Researcher: What surface does this antibody Fv cover on its target, a WGR domain-containing protein from Nocardiopsaceae?

The target sequence is: MDDGEDDDRHEAAAHIEWQKQGVWLVLWGSYTRRFWAYARWPVPRGGAVVSGVDADALYAEMRRVEREHGFLRWRHGSG

The starting Fv, numbered sequentially along each chain, is: VH: QITLKESGPTLVKPTQTLTLTCTVSGFSLKYDGVNWIRQPPGKALEWLGVISIGNNKRYNAAFMSRLTITKDNSKNQVVLTMNNMDPVDTATYYCARKIYGFMDFVIDYWGQGTLVTVSS VL: DIQMTQSPSSLSASVGDRVTITCKASQDIDDELAWYQQKPGKAPKLLIYDATNLYTGVPDRFSGSGYGTDFTFTISSLQPEDIATYFCQQYFTEPYTFGQGTKLEIK

This is the structural model for those sequences.
Amino acid sequence: MDDGEDDDRHEAAAHIEWQKQGVWLVLWGSYTRRFWAYARWPVPRGGAVVSGVDADALYAEMRRVEREHGFLRWRHGSG
Amino acid sequence: QITLKESGPTLVKPTQTLTLTCTVSGFSLKYDGVNWIRQPPGKALEWLGVISIGNNKRYNAAFMSRLTITKDNSKNQVVLTMNNMDPVDTATYYCARKIYGFMDFVIDYWGQGTLVTVSS
Amino acid sequence: DIQMTQSPSSLSASVGDRVTITCKASQDIDDELAWYQQKPGKAPKLLIYDATNLYTGVPDRFSGSGYGTDFTFTISSLQPEDIATYFCQQYFTEPYTFGQGTKLEIK
């Protein structure tokens, strides 16, 4: 793995957060070598944290949480 | 304006390697991805694979042994390489955008497609 | 792989008719299904995603329903510009797979 890819991964994490309109806090874990996402929207039981080895894996986990916990109902109701 | 355009040979002989280039405009390969999909004449579309953020690649297992997808973000190009072509691989080949966000499962913009014929 | 079985394979209808096309998945795919329109010699266009949601800019005469394995696509009042082949696609799991299409013609 090229060390320069960590800078690209940090930038990718920031962009993923922007693509999700800030409803998830998204970080690249340089030590864990994973993307992490922390829900900023009201998820039952005090929130949700998901991770993925790449952006696609992270997106899959965020979608699972969004679908399971009624994200669309929350967004329509608040919007 | 989002566009994708496939380019490459339209005739390939059996056993040869196919190389197709998808040139994109109106979006960044740094932040969005590209699917490759083909449609054999008179048959259903077949998803070949995708290249995405961070150069992540996923391939349809049926083609994985002979398929390679690469990209050059600075040239706005994605390249499909498929080895050992056979007449059954005759199809129209499309590149199509993979977006991210709340609809990250969607294939929203497609290229015009290019027909590749594999015959002696 | 998940097989998508679509019916009918072809359909003839008059302008103004209600048109219904079905798609059956070989396993439960929740609502992770899209419907596309493809005109001859053209790339597919996305119409519906998540089984029921209209994509941006798609006329509201198009609709979708279903969950699990059985899905329905409807054109409420057929227009001349709707002549095309329509097909479904699942994205529940890779590889993404597609229905074989329904060719729609105007009588």
């Amino acid at each position: 793995m090229d060390d320069g890819e960590d800078d690209d991964r940090h930038e990718a994490a920031a962009h993923i957060e922007w693509q999700k309109q800030g409803v998830w806090l998204v970080l690249w874990g340089s030590y864990t070598r994973r993307f992490w996402a922390y829900a900023r929207w009201p998820v039952p039981r005090g929130g949700a944290v998901v991770s993925g080895v790449d952006a696609d894996a992270l997106y899959a986990e965020m979608r699972r949480v969004e679908r399971e916990h009624g994200f669309l109902r929350w967004r329509h109701g608040s919007g | 304006q989002i566009t994708l355009k496939e380019s490459g040979p339209t005739l390939v002989k059996p056993t040869q390697t196919l190389t197709l280039t998808c040139t994109v405009s109106g979006f960044s390969l740094k932040y969005d991805g590209v699917n490759w999909i083909r449609q054999p004449p008179g048959k259903a579309l077949e998803w070949l694979g995708v290249i995405s953020i961070g150069n992540n690649k996923r391939y349809n297992a049926a083609f994985m042994s002979r398929l390679t997808i690469t990209k050059d973000n600075s040239k706005n190009q994605v390249v499909l390489t498929m080895n050992n072509m056979d007449p059954v691989d005759t199809a129209t080949y499309y590149c199509a955008r993979k977006i991210y966000g709340f609809m990250d499962f969607v294939i929203d913009y497609w290229g015009q497609g290019t027909l590749v014929t594999v015959s002696s | 792989d998940i097989q998508m079985t679509q019916s009918p394979s072809s359909l003839s209808a008059s302008v103004g008719d209600r048109v219904t096309i079905t798609c059956k998945a070989s396993q439960d795919i929740d609502d992770e299904l899209a419907w596309y329109q493809q005109k001859p010699g053209k790339a597919p266009k996305l119409l519906i995603y998540d089984a029921t949601n209209l994509y941006t800019g798609v006329p509201d005469r198009f609709s979708g329903s279903g969950y699990g394995t059985d899905f329905t696509f409807t054109i409420s009042s057929l227009q001349p510009e709707d002549i095309a082949t329509y097909f479904c696609q699942q994205y529940f799991t890779e590889p993404y797979t597609f229905g074989q299409g329904t060719k729609l013609e105007i009588k």

Modeller: It covers a mostly helical surface where acidic and basic side chains lie among nonpolar ones. Every structure and outcome here is computed by a model, with nothing measured in a lab. I label binder residues heavy or light; the others belong to the target. Each variant is compared with the template, the best design so far.

Researcher: What does heavy N56K do in CDR-H2?

Modeller: The asparagine hydrogen-bonds to the target's Asp54 and Asp56. Lysine is predicted to weaken binding, so the template stays. It forms a salt bridge with Asp54 but gives up the bond to Asp56, suggesting that fit matters more here than complementary charge.

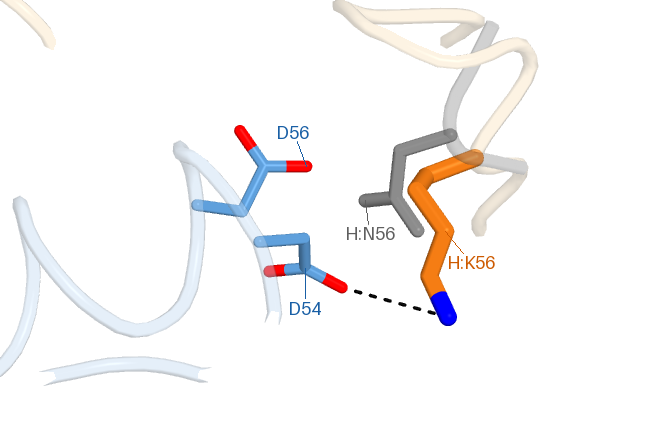
Heavy N56K is shown beside Asp54 and Asp56, with the old side chain gray, the new one orange and target residues blue. Each close-up shows one of several predicted models, with close polar atoms joined by dashes; only those that persist from model to model count as bonds in the text.

Researcher: And heavy G54L, in the same loop?

Modeller: The glycine only grazes Arg9. This variant is predicted to bind better and becomes the template. Leucine rests against Asp8, Arg9, Ala12 and Phe35, probably burying surface that glycine leaves uncovered. Even charged residues offer carbon atoms for such packing.

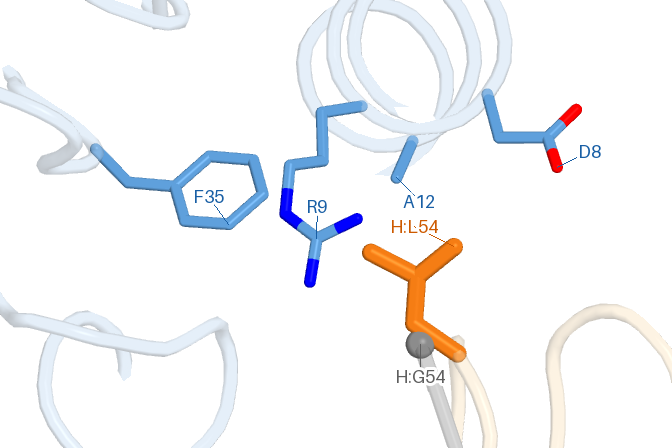
Heavy G54L is shown with target Asp8, Arg9, Ala12 and Phe35.

Researcher: What about light D31H in CDR-L1?

Modeller: The aspartate makes a salt bridge with Arg67. With histidine, the design is about as likely to bind, by the model, and the template stands. Histidine hardly reaches Arg67, so this bridge seems dispensable, perhaps because light Glu32 also pairs with that arginine.

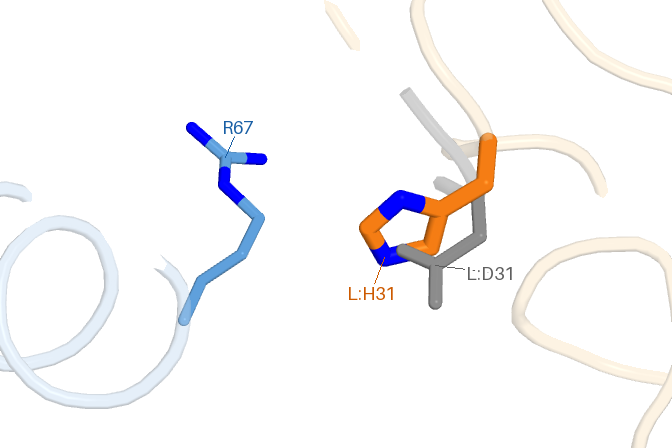
Light D31H is shown with target Arg67.

Researcher: Suppose heavy Y31T and heavy Y100N come together.

Modeller: In CDR-H1, heavy Tyr31 hydrogen-bonds to Glu11 and leans on His15. In CDR-H3, heavy Tyr100 lies against Gln19, Asp56 and Tyr59, with a hydrogen bond to Asp56. The variant is expected to be a far weaker binder and is dropped. Threonine retains only His15, and asparagine only Tyr59. Losing the rings and their hydrogen bonds is the likely cost, though neither substitution can be singled out.

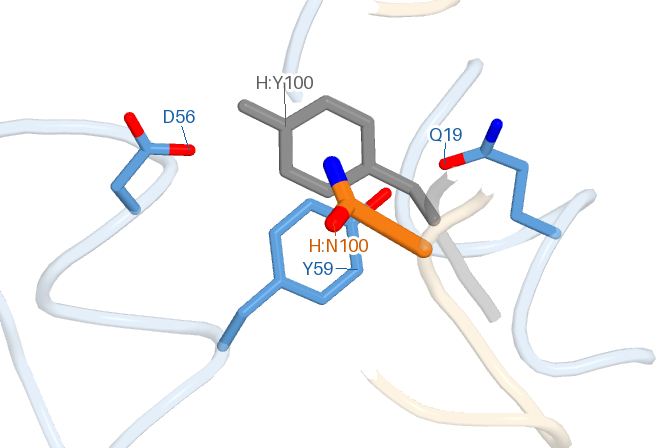
Heavy Y100N is shown with target Gln19, Asp56 and Tyr59.

Researcher: How does heavy Y31K fare alongside heavy F102I?

Modeller: Heavy Tyr31 engages Glu11 and His15, while heavy Phe102 in CDR-H3 spreads across Lys20, Gln21, Val23, Glu66, Phe71 and Arg75. This pair is predicted to bind worse, so both rings stay. Lysine holds His15, adding a backbone hydrogen bond, but Glu11 loses its links to both this position and heavy Lys30. Isoleucine reaches just Lys20, Gln21 and Phe71. Either loss could outweigh a new salt bridge from heavy Lys98 to Asp56.

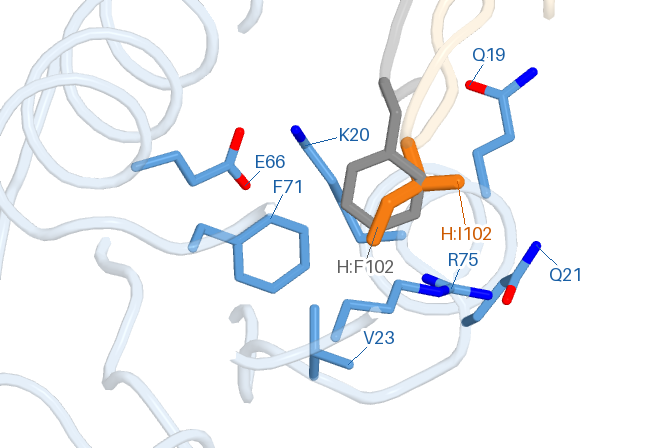
Heavy F102I is shown with target residues including Lys20, Gln21, Val23 and Phe71.

Researcher: And heavy K30R with light D31W?

Modeller: Heavy Lys30 in CDR-H1 pairs with Glu11, and light Asp31 with Arg67. Predicted binding is about the same, and neither substitution is kept. Arginine bridges both Asp8 and Glu11, while tryptophan lies against Arg67. Both may be neutral, or their effects may cancel.

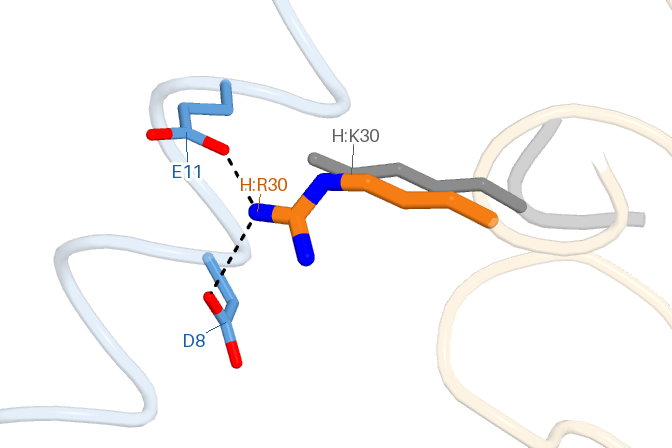
Heavy K30R is shown with target Asp8 and Glu11.

Researcher: What happens with heavy N56Y?

Modeller: In this template, the asparagine touches Asp54 and hydrogen-bonds to Asp56. Tyrosine makes the design less likely to bind, by the model, and is set aside. It meets Asp54 and Phe35, but the hydrogen bond goes and heavy Leu54 loses Phe35. The ring may compete with that leucine, a cost that a new bridge from heavy Arg58 to Asp54 apparently cannot repay.

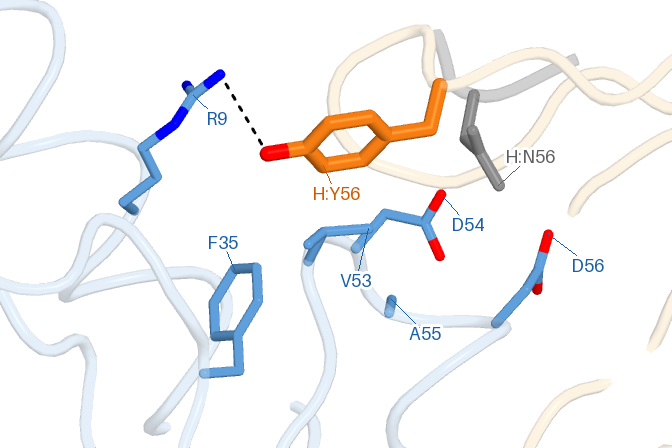
Heavy N56Y is shown with target residues including Phe35, Asp54 and Asp56.

Researcher: What about light E32Y in CDR-L1?

Modeller: The glutamate forms salt bridges with Arg63 and Arg67. The variant is predicted to bind about equally well, leaving the template unchanged. Tyrosine lies against both arginines, so aromatic packing may stand in for charge pairing.

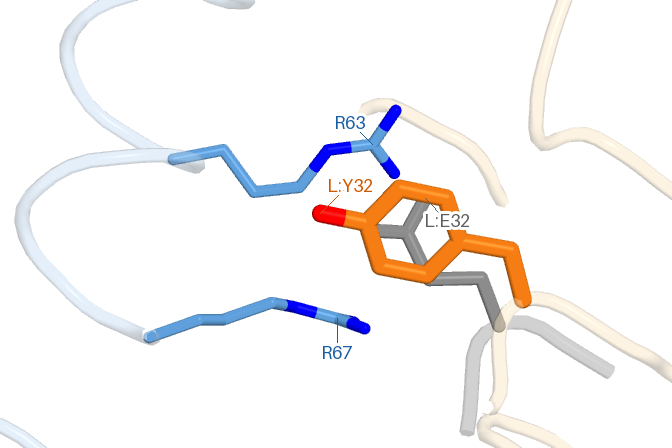
Light E32Y is shown with target Arg63 and Arg67.

Researcher: And heavy M103E in CDR-H3?

Modeller: The methionine has no lasting contact with the target. Expected binding is essentially unchanged, and methionine stays. Glutamate finds no regular partner either, which probably explains the indifference.

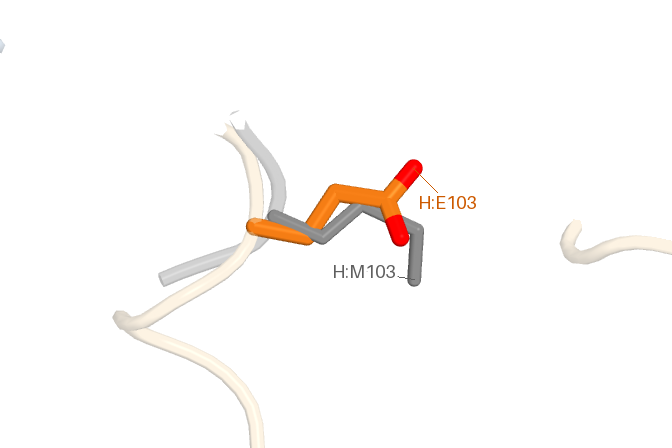
Heavy M103E is shown with no target residue near enough to draw.

Researcher: What comes of combining heavy N56Y, K98R and D104P?

Modeller: Heavy Asn56 contacts Asp54 and Asp56. In CDR-H3, heavy Lys98 only brushes Asp56, and heavy Asp104 rests on Tyr59. Together the substitutions are predicted to strengthen binding, and all enter the template. Arginine forms a salt bridge with Asp56, which heavy Phe105 now touches too. Proline keeps Tyr59, and tyrosine keeps only Asp54. Since that tyrosine is unfavorable alone, the gain plausibly comes from the new bridge, a loop stiffened by proline, or both.

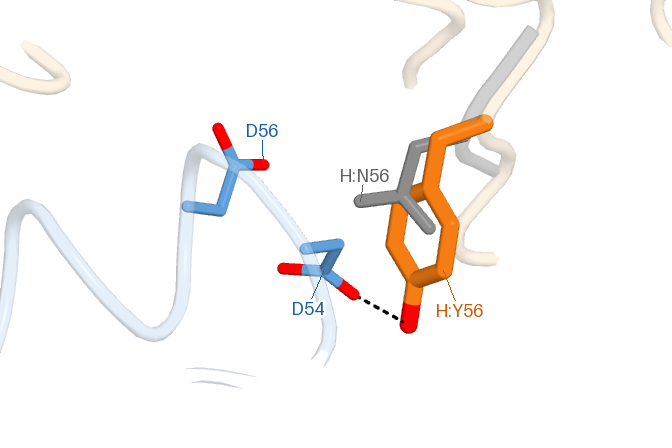
Heavy N56Y is shown with target Asp54 and Asp56.

Researcher: How about heavy D32Y with heavy Y56H?

Modeller: Heavy Asp32 in CDR-H1 skims Gln19, and heavy Tyr56 sits against Asp54. The result is expected to be a stronger binder and becomes the template. Histidine touches both Asp54 and Asp56, while the new tyrosine still only skims Gln19. The backbone of heavy Gly101 trades a hydrogen bond with Tyr59 for one with Gln19. A smaller ring may suit the aspartates, but either substitution could be responsible.

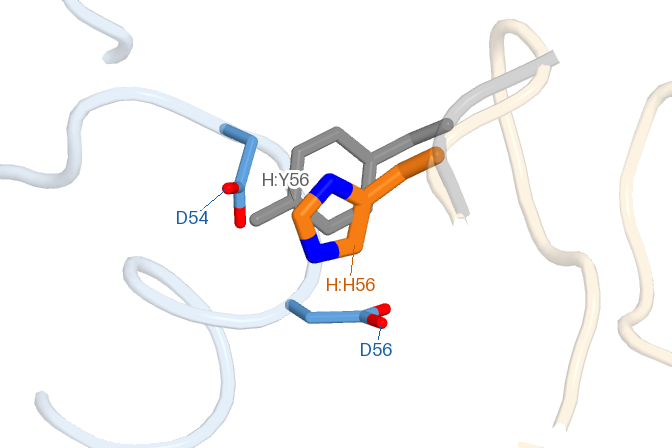
Heavy Y56H is shown with target Asp54 and Asp56.

Researcher: And heavy H56Y with light Y55F?

Modeller: The histidine lies against Asp54 and Asp56, whereas light Tyr55 in CDR-L2 has no consistent target contact. This variant is predicted to bind worse and is not retained. The phenylalanine is likewise unengaged, and the tyrosine keeps both aspartates, even hydrogen-bonding to Asp54. The contacts don't explain the decline, though the earlier single substitution casts suspicion on heavy Tyr56.

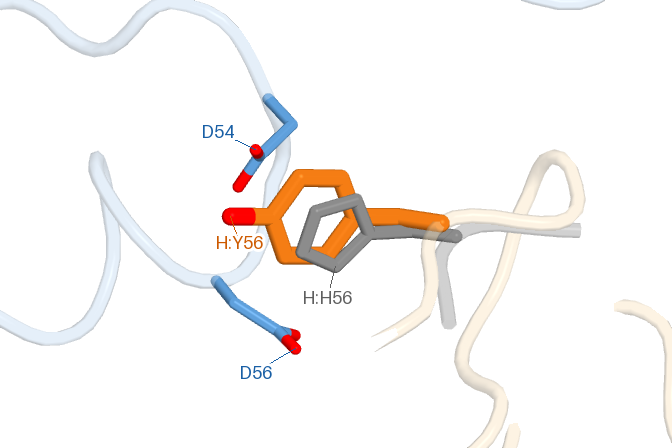
Heavy H56Y is shown with target Asp54 and Asp56.

Researcher: What does light T93S do in CDR-L3?

Modeller: The threonine makes no persistent contact. By the model, the variant is about as likely to bind, so the template holds. Serine also stays off the target, presumably leaving the interface undisturbed.

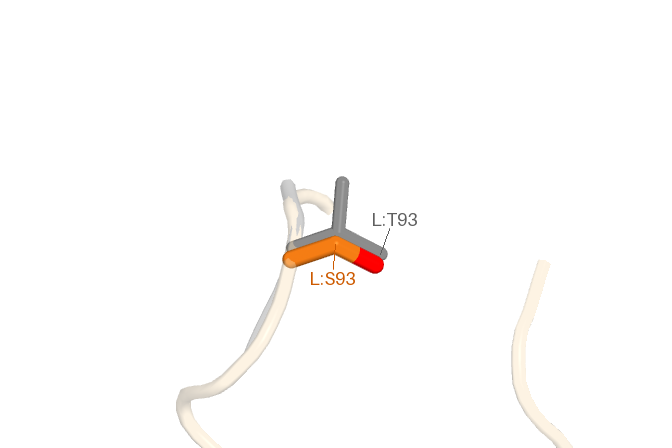
Light T93S is shown with no target residue near enough to draw.

Researcher: And heavy L54V?

Modeller: The leucine nestles among Asp8, Arg9, Ala12 and Phe35. Valine is predicted to weaken binding greatly, so leucine stays. Valine merely grazes Arg9, Ala12, Phe35 and Ala55, and the hydrogen bonds from heavy Ser52 to Asp56 and heavy Gly101 to Gln19 disappear. Taken with glycine, this suggests that the patch needs reach as well as nonpolar character.

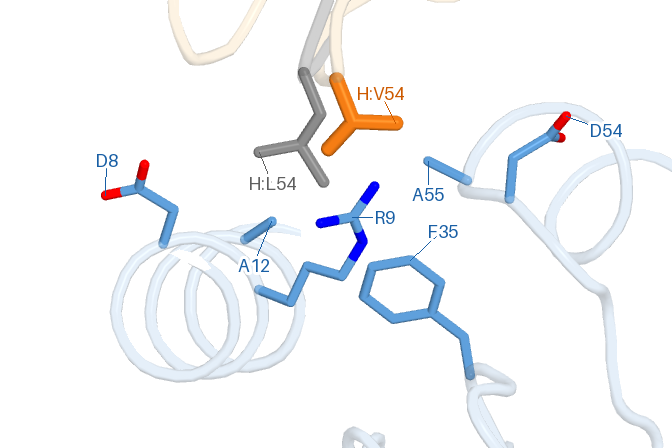
Heavy L54V is shown with target residues including Asp8, Arg9, Ala12 and Phe35.

Researcher: What about heavy H56N, M103E and P104A together?

Modeller: Heavy His56 touches Asp54 and Asp56, heavy Met103 has no regular partner, and heavy Pro104 presses against Tyr59 and Arg63. The combination is less likely to bind, by the model, and is discarded. Asparagine keeps only Asp54, glutamate and alanine scarcely reach Arg63, and heavy Gly101 loses its bond to Gln19. Reduced packing or a looser CDR-H3 could account for it.

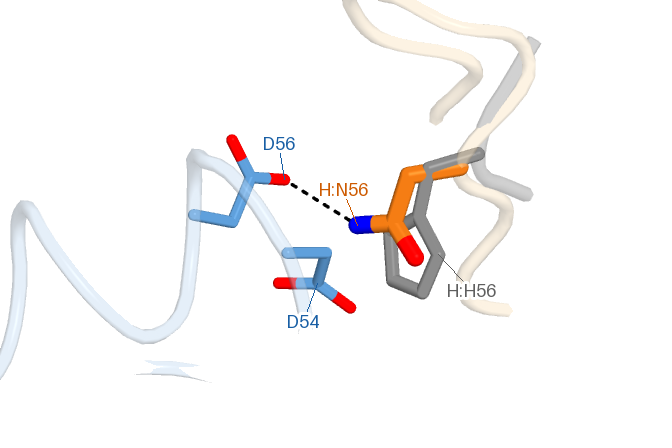
Heavy H56N is shown with target Asp54 and Asp56.

Researcher: And heavy H56N alone?

Modeller: The histidine again starts against both aspartates. The variant is expected to be a comparable binder, and histidine remains. Asparagine touches Asp54 and hydrogen-bonds to Asp56, so either polar residue seems to fit. With heavy M103E also neutral in an earlier template, heavy P104A is the likeliest cause of the preceding decline, although no variant isolates it.

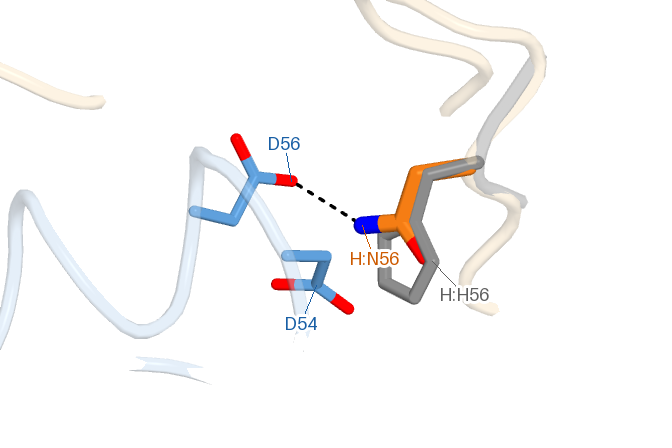
Heavy H56N is shown with target Asp54 and Asp56.

Researcher: Which design is best overall?

Modeller: The one carrying heavy D32Y, G54L, N56H, K98R and D104P, with the light chain unchanged. It is predicted to bind far better than the start, with moderate confidence in the modelled interface.

Its sequence is: VH: QITLKESGPTLVKPTQTLTLTCTVSGFSLKYYGVNWIRQPPGKALEWLGVISILNHKRYNAAFMSRLTITKDNSKNQVVLTMNNMDPVDTATYYCARRIYGFMPFVIDYWGQGTLVTVSS VL: DIQMTQSPSSLSASVGDRVTITCKASQDIDDELAWYQQKPGKAPKLLIYDATNLYTGVPDRFSGSGYGTDFTFTISSLQPEDIATYFCQQYFTEPYTFGQGTKLEIK

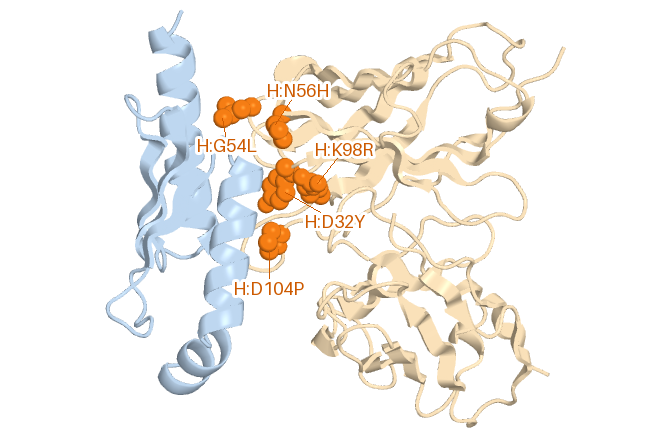
The whole final complex is shown with the target pale blue, the binder pale orange and side chains that differ from the start as orange spheres.

Researcher: So what does this target want from a binder?

Modeller: Most clearly, the predictions favor a nonpolar side chain with leucine's reach at heavy 54, against Asp8, Arg9, Ala12 and Phe35. Beside Asp54 and Asp56, they favor a modestly sized polar residue at heavy 56, histidine or asparagine.

On the less direct evidence of combined substitutions, they favor aromatic rings at heavy 31 for Glu11 and His15, heavy 100 for Asp56 and Tyr59, and heavy 102 for the patch around Val23 and Phe71. Similar evidence supports heavy Arg98 facing Asp56 and heavy Pro104 against Tyr59.

The light chain's acidic residues meet Arg63 and Arg67, but light 31 and 32 each tolerate losing their charge, and substitutions away from the contact surface bring no predicted gain. The things to avoid are glycine or valine at heavy 54, lysine or tyrosine at heavy 56, and stripping the heavy chain of its contacting rings.